# Reshaping a nanobody's interface with uridine kinase

The target was a bacterial uridine kinase: MAADHPTTPAGGAPEARGRGSRTVILLAGASGSGKSRLAAATGCPRLNLDDFYHDGDHPDLPHTLGIVDWDDPRSWDGEAAVAVVVALCRTGVADVPVYDIGHNRRSGHRLVDLQDAPVLVAEGVFAPEVVGPLRASGVAMDAVYLDRSRTATLLRRFLRDVAERRKPLPVLVRRGLALWRAEPGIRARALALGCRPVSMAEATRAVKAARSDPAG

The starting binder was a 125-residue nanobody: QVQLQESGGGLVQAGGSLRLSCAASGGTFSRLIMGWFRQAPGKEREFVAASRGSSGRTYYADSVRGRFTISRDNAKNTVYLEMNSLKPEDTAVYYCAASNRKYYISTLASEYDFWGQGTQVTVSS

Here is the predicted structure of the unmutated complex.
């Protein structure tokens, strides 16, 4: 039985594209799912959307149970992230903040220059939040959620956190269990916002397909 | 494997000019991001300027924009920092740095893999 793929005759390709038009692959996934490996494995330039968190002293940060709720999208500067992705896709160059998670503050900048690369991988837990704004901007994009075993994700996160020795073991166990419980909701939100679920192999094929047909 | 050696530092009066050079060996110079950092006594090493070899793109710290010019000569595997309108605040050890990063020029010293030994620049008032 053949797969049912709609054959919509297209949204029109832009009739006049500027030099350097590019496709962004938006890669969402739970922390510990392995999102960061896609750009490395494919050789594509990478934008870490986690660099757009607000500073820890930013006014109006969301709180849950009396502490800053870094899982709430209001903790994260989605407008700046959208502006940077649009600039990268249209001009190939953008000045991007670097966020220091250990100090909850921005610690520097990078001038990102895509050169002749036709594909950018933009990855982060909040990638789904920019699907709508990027679609409205007309940027070519493919939004995906990296779908991994919840148990494997829990184990990778736990081992990473233990190796980094940032928190006591009982804290790491409680955090790991809380994140494991939250993952189905994160996935559901990503899909509702327009991401399609993929394996790593499928994500890699999506990057390769975008590179072969950058005019999209 | 990349080795960097700075030259051209010295003592100069405020308002004066100096040209620093950094000769690179090893690696493929035309693919490197070449940068200059400086460190004044008691301060953290700070970004000054950087140049990407293949595109000629440059990036300058705000404190030196308009006064300093980074340039490179790929045939000589050498990067230059032309410093004009020098101020006493520019007094520091200047370091040449290099990175193999393909898609970005960073202001963070931790993102540069190769370093020279430094050359002293002293600007007298």

The site centred on the target's strand from S107 to D113, the loop after it, and neighbouring patches around P45 and D95. The nanobody's CDR3 lay along that strand, pairing backbone to backbone with target H109, L111 and D113, while CDR2 reached D95 and D113 with its side chains. Residues are numbered sequentially along each chain, not by an antibody scheme.

All structures and outcomes here were computed, not measured in an experiment.

## CDR2 and the contact with target Q115

The first variant, K102P, changed a CDR3 lysine whose backbone hydrogen-bonded to target Q115. Our model suggested that it hindered recognition of the target, so the starting design remained the current lead. Proline kept the hydrogen bond, leaving the decline unexplained by the contacts.

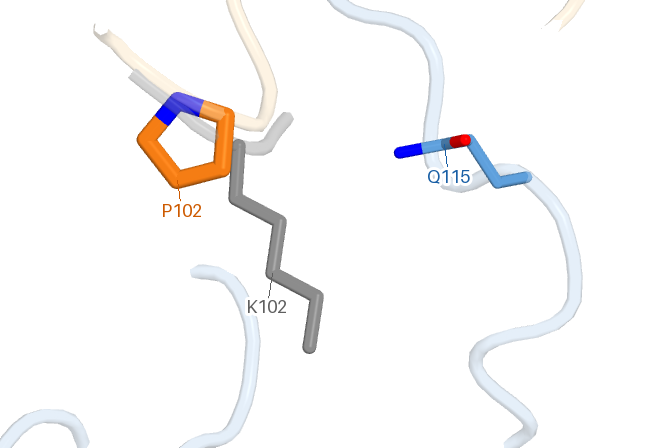
K102P beside target Q115, with the old side chain in gray, the new one in orange and the target in blue. These views use one predicted model apiece and draw its polar contacts as dashes; a bond that most other predictions lack is treated as absent in the text.

Y59K replaced a CDR2 tyrosine that hydrogen-bonded to target D95 and rested against L111. With this variant, binding was expected to fall sharply relative to the current lead. The model could not place the binder reliably. Lysine might complement an aspartate, but it probably could not replace the ring's fit against L111.

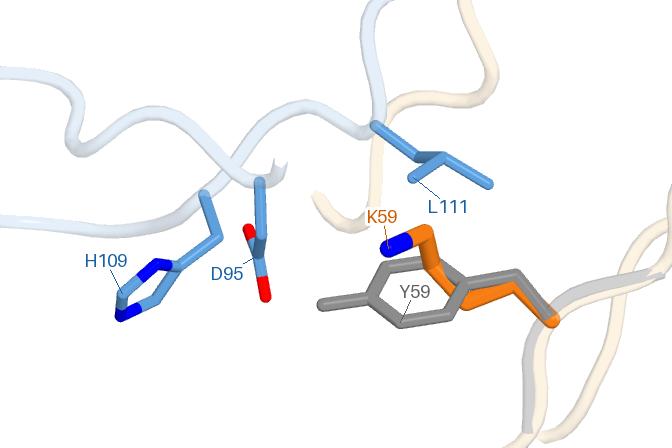
Y59K, overlaid on the earlier design's pose, with target D95, H109 and L111.

R52S swapped out a CDR2 arginine that formed a salt bridge with target D113. Introducing it increased predicted affinity, and this variant became the current lead. The serine only grazed target Q115, but binder S55 now hydrogen-bonded to D113 and leaned on Q115, and binder Y59 touched target A3. With binder R57 already paired to D113, the bulky R52 may have been redundant and in the way.

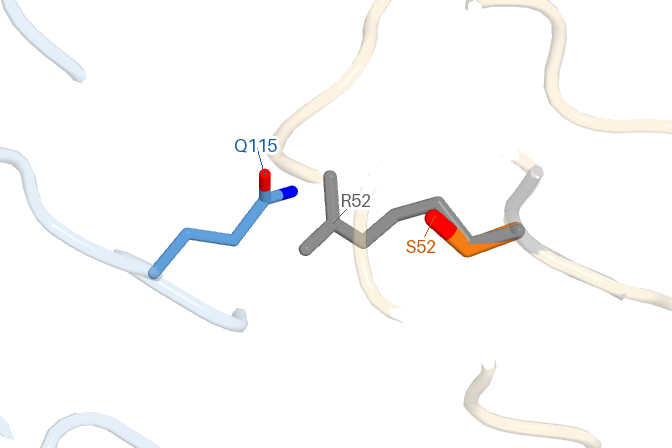
R52S near target Q115, with the old binder overlaid on the new pose.

## CDR3 side chains along the target strand

Y103E and Y104E came together. Binder Y103 lay against target P45, L114 and A117 and paired with the D113 backbone, while Y104 covered R110 and V112 and hydrogen-bonded to the R46 backbone. According to the structural model, the pair greatly decreased binding and was dropped. No dependable pose emerged. Charged side chains probably suited this largely nonpolar surface poorly, though neither mutation was tested alone.

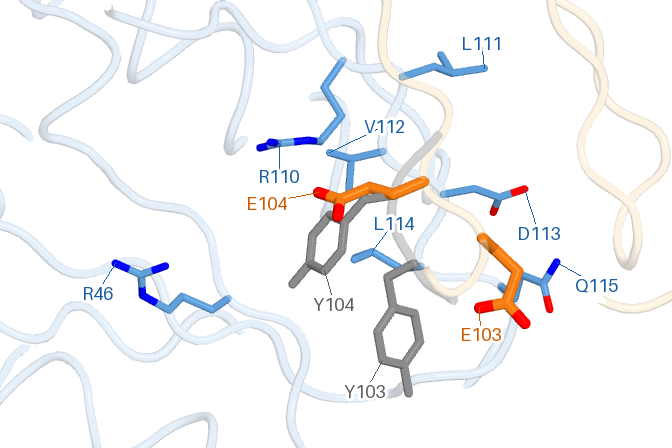
Y103E and Y104E with target R46 and the stretch from R110 to Q115.

Y103F removed just the hydroxyl from the ring touching target P45, L114 and A117. Per the model, binding moved steeply downward, and tyrosine stayed. Phenylalanine kept P45, L114 and the backbone pairing but lost A117, and binder Y59 lost its hydrogen bond to target D95. The cost may have come partly from that disturbance in CDR2.

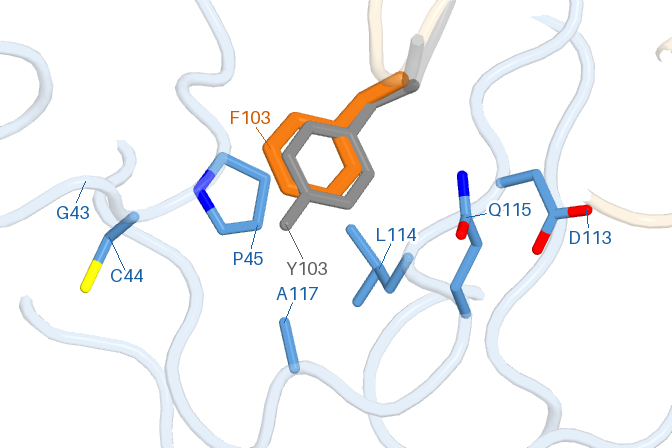
Y103F among target P45, D113, L114 and A117.

E111D shortened the binder glutamate that formed a salt bridge with target R110. Our model suggested that this badly hindered recognition, so glutamate was retained. Aspartate still made the bridge, and the contacts did not explain the drop, although a shorter reach could have strained the geometry.

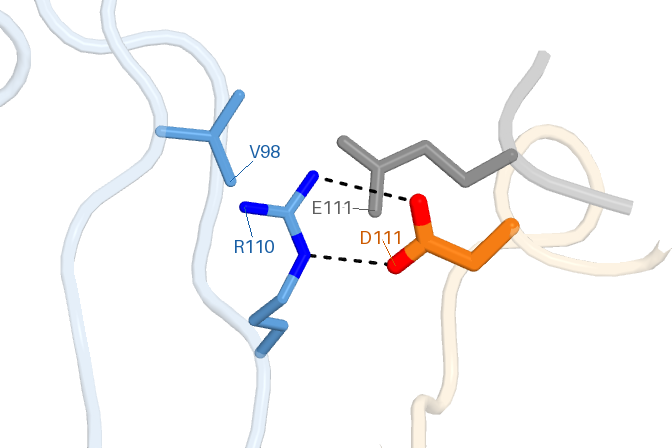
E111D with target V98 and R110.

## The patch around target P45 and R46

The next variant combined R101Y with K102P. Binder R101 had no consistent partner, and the K102 backbone bonded to target Q115. With both mutations in place, binding was expected to increase, and both joined R52S in the current lead. Y101 hydrogen-bonded to the target's R46 backbone, P102 kept the Q115 bond, and Y103 let go of A117. Since K102P alone had hurt, tyrosine was the likelier source of the gain, but R101Y was never tested separately.

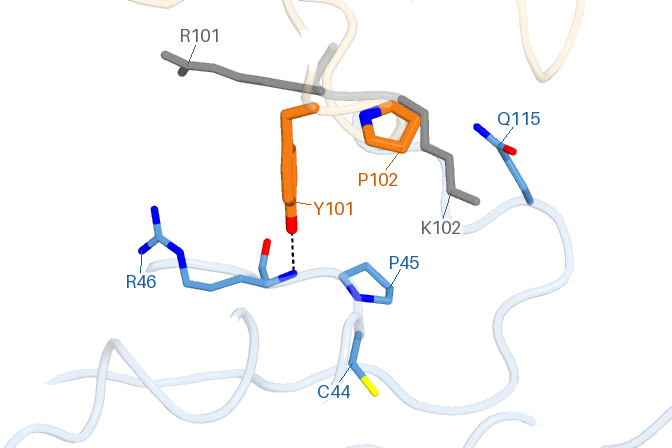
R101Y and K102P with target C44, P45, R46 and Q115.

Y103V put a small, branched side chain in place of the ring now lying against target P45, L114 and Q115. Introducing it greatly decreased predicted affinity, and it was discarded. The binder had no well-defined pose, perhaps because valine was too short to span those residues.

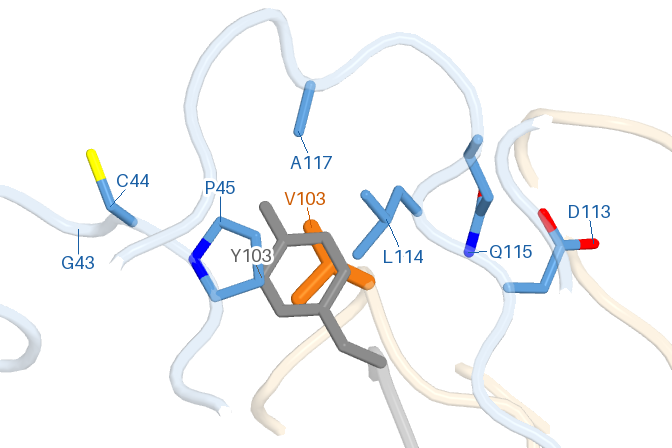
Y103V among target P45, D113, L114 and Q115.

## Across CDR3, from target H109 to Q115

S106N and L108Y changed a binder serine that only brushed target H109 and R110, and a leucine nestled against V98 and G108. According to the structural model, binding decreased sharply, and neither was kept. N106 gained a hydrogen bond to R110, but Y108 only skimmed G108 and H109. Binder T107 lost its backbone pairing with H109, and Y59 its bond to D95. The larger ring may have fitted poorly, though either mutation could have been responsible.

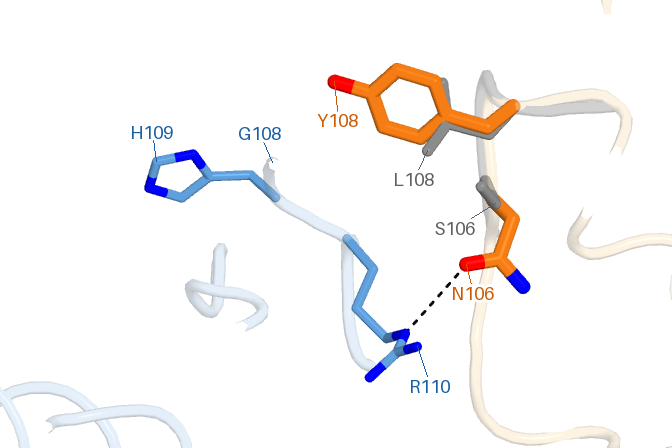
S106N and L108Y with target G108, H109 and R110, the old binder overlaid on the new pose.

Y103F was then tried in the current lead, where the tyrosine touched target P45, L114 and Q115. Per the model, binding moved neither clearly up nor down, and tyrosine stayed. Phenylalanine gave up Q115 but kept the other contacts, and this time binder Y59 held on to target D95. The hydroxyl's value apparently depended on the surrounding sequence.

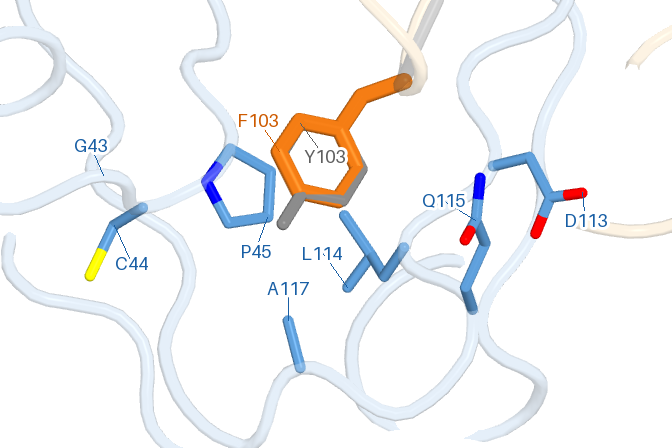
Y103F with target P45, D113, L114 and Q115.

Y101F and Y104Q altered binder tyrosines that both hydrogen-bonded to the target's R46 backbone, with Y104 also lying against R46, R110 and V112. Our model suggested that the pair strongly hindered recognition, and it was set aside. F101 rested on P45 and Q104 still touched R110 and V112, but neither bonded to R46. Binder S55 also lost its bond to D113, and I105 its packing against L111. Losing the R46 anchorage was a plausible cause, though the mutations' shares could not be separated.

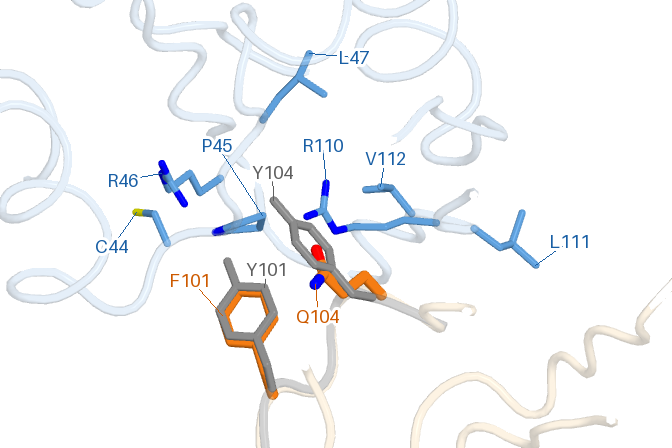
Y101F and Y104Q with target P45, R46, R110 and V112.

I105L changed a binder residue that met target L111 through both backbone pairing and side-chain packing. For this variant, binding was expected to rise, and it became the current lead. Leucine kept the backbone bond but lost the packing, while binder T107 settled against target H109. Moving the side chain's branch away from the backbone may have let the strands sit together more comfortably.

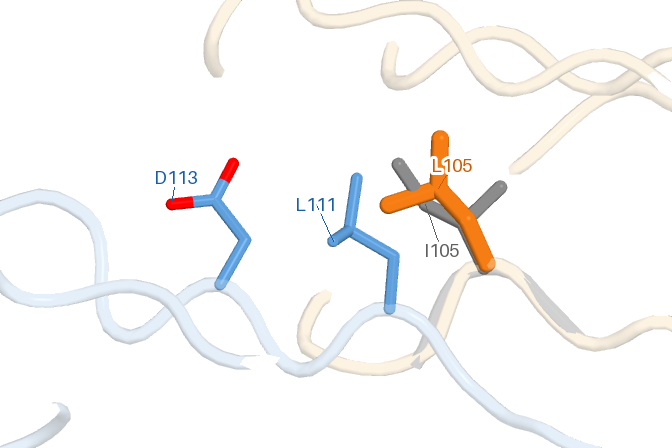
I105L beside target L111 and D113.

## The edges of the site

S54A and Y101H paired a change at a CDR2 serine that grazed target Q115 with one at the tyrosine bonded to the R46 backbone. Introducing them greatly decreased predicted affinity, so the current lead stood. The pose shifted: the A54 backbone bonded to Q115, H101 found no stable partner, and binder Y103 traded Q115 for A117. Binder Y59 lost its D95 bond, and T107 its backbone pairing with H109. Histidine may have been too short to reach R46, but S54A could also have contributed.

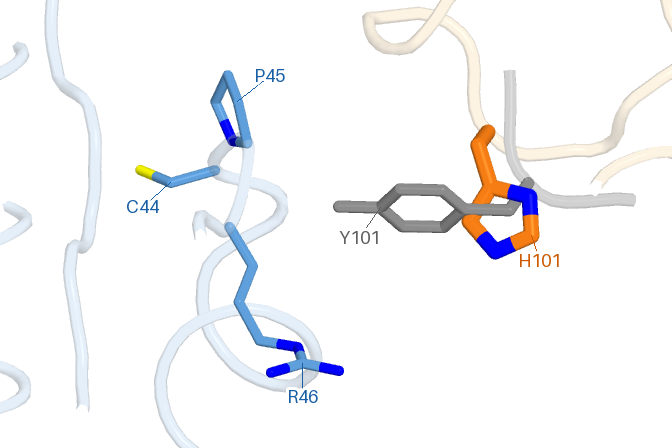
Y101H with target C44, P45 and R46.

S106G removed a binder side chain that made only glancing contact with target H109 and R110. According to the structural model, it decreased binding, and serine was kept. The contacts were essentially unchanged and offered no explanation, though glycine may have made the loop too flexible.

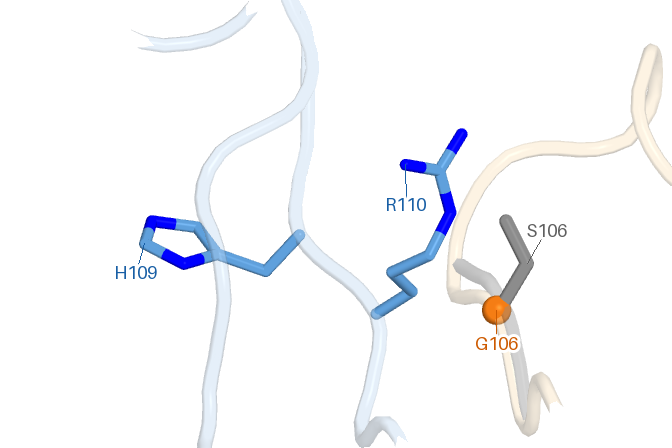
S106G beside target H109 and R110.

## The whole interface

The best design carried R52S, R101Y, K102P and I105L. Its interface was modelled with confidence, and its predicted binding was far better than that of the start.

Its sequence was: QVQLQESGGGLVQAGGSLRLSCAASGGTFSRLIMGWFRQAPGKEREFVAASSGSSGRTYYADSVRGRFTISRDNAKNTVYLEMNSLKPEDTAVYYCAASNYPYYLSTLASEYDFWGQGTQVTVSS

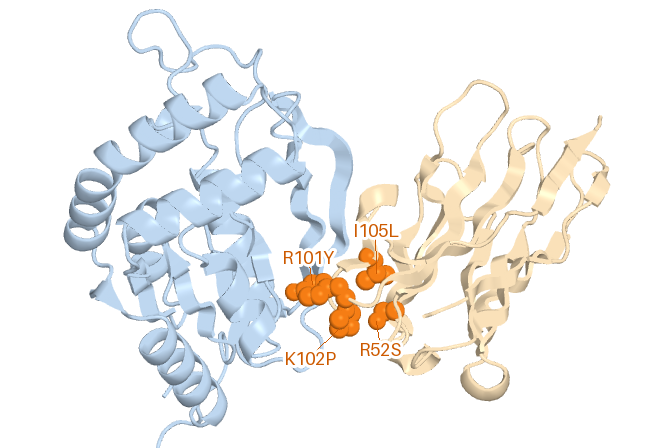
The final complex, with the target in pale blue, the binder in pale orange and the side chains that differ from the start as orange spheres.

For this target, the predictions favored a CDR3 whose backbone paired with target D113, L111 and H109 through binder positions 103, 105 and 107, with leucine preferred to isoleucine at 105. Around that spine, they favored tyrosines at 101 and 104 to reach the target's R46 backbone, and an aromatic ring at 103, most dependably tyrosine, against P45 and L114. Binder L108 against target V98 and binder E111 opposite target R110 completed the loop's grip. In CDR2, they favored Y59 at target D95, R57 and S55 at D113, and a small serine at 52.

The changes to avoid, by these predictions, were trading the interface tyrosines for charged or small residues, shortening binder E111 and putting glycine at 106. A new hydrogen bond was not enough in variants that also lost backbone pairing with target H109 and the bond to D95.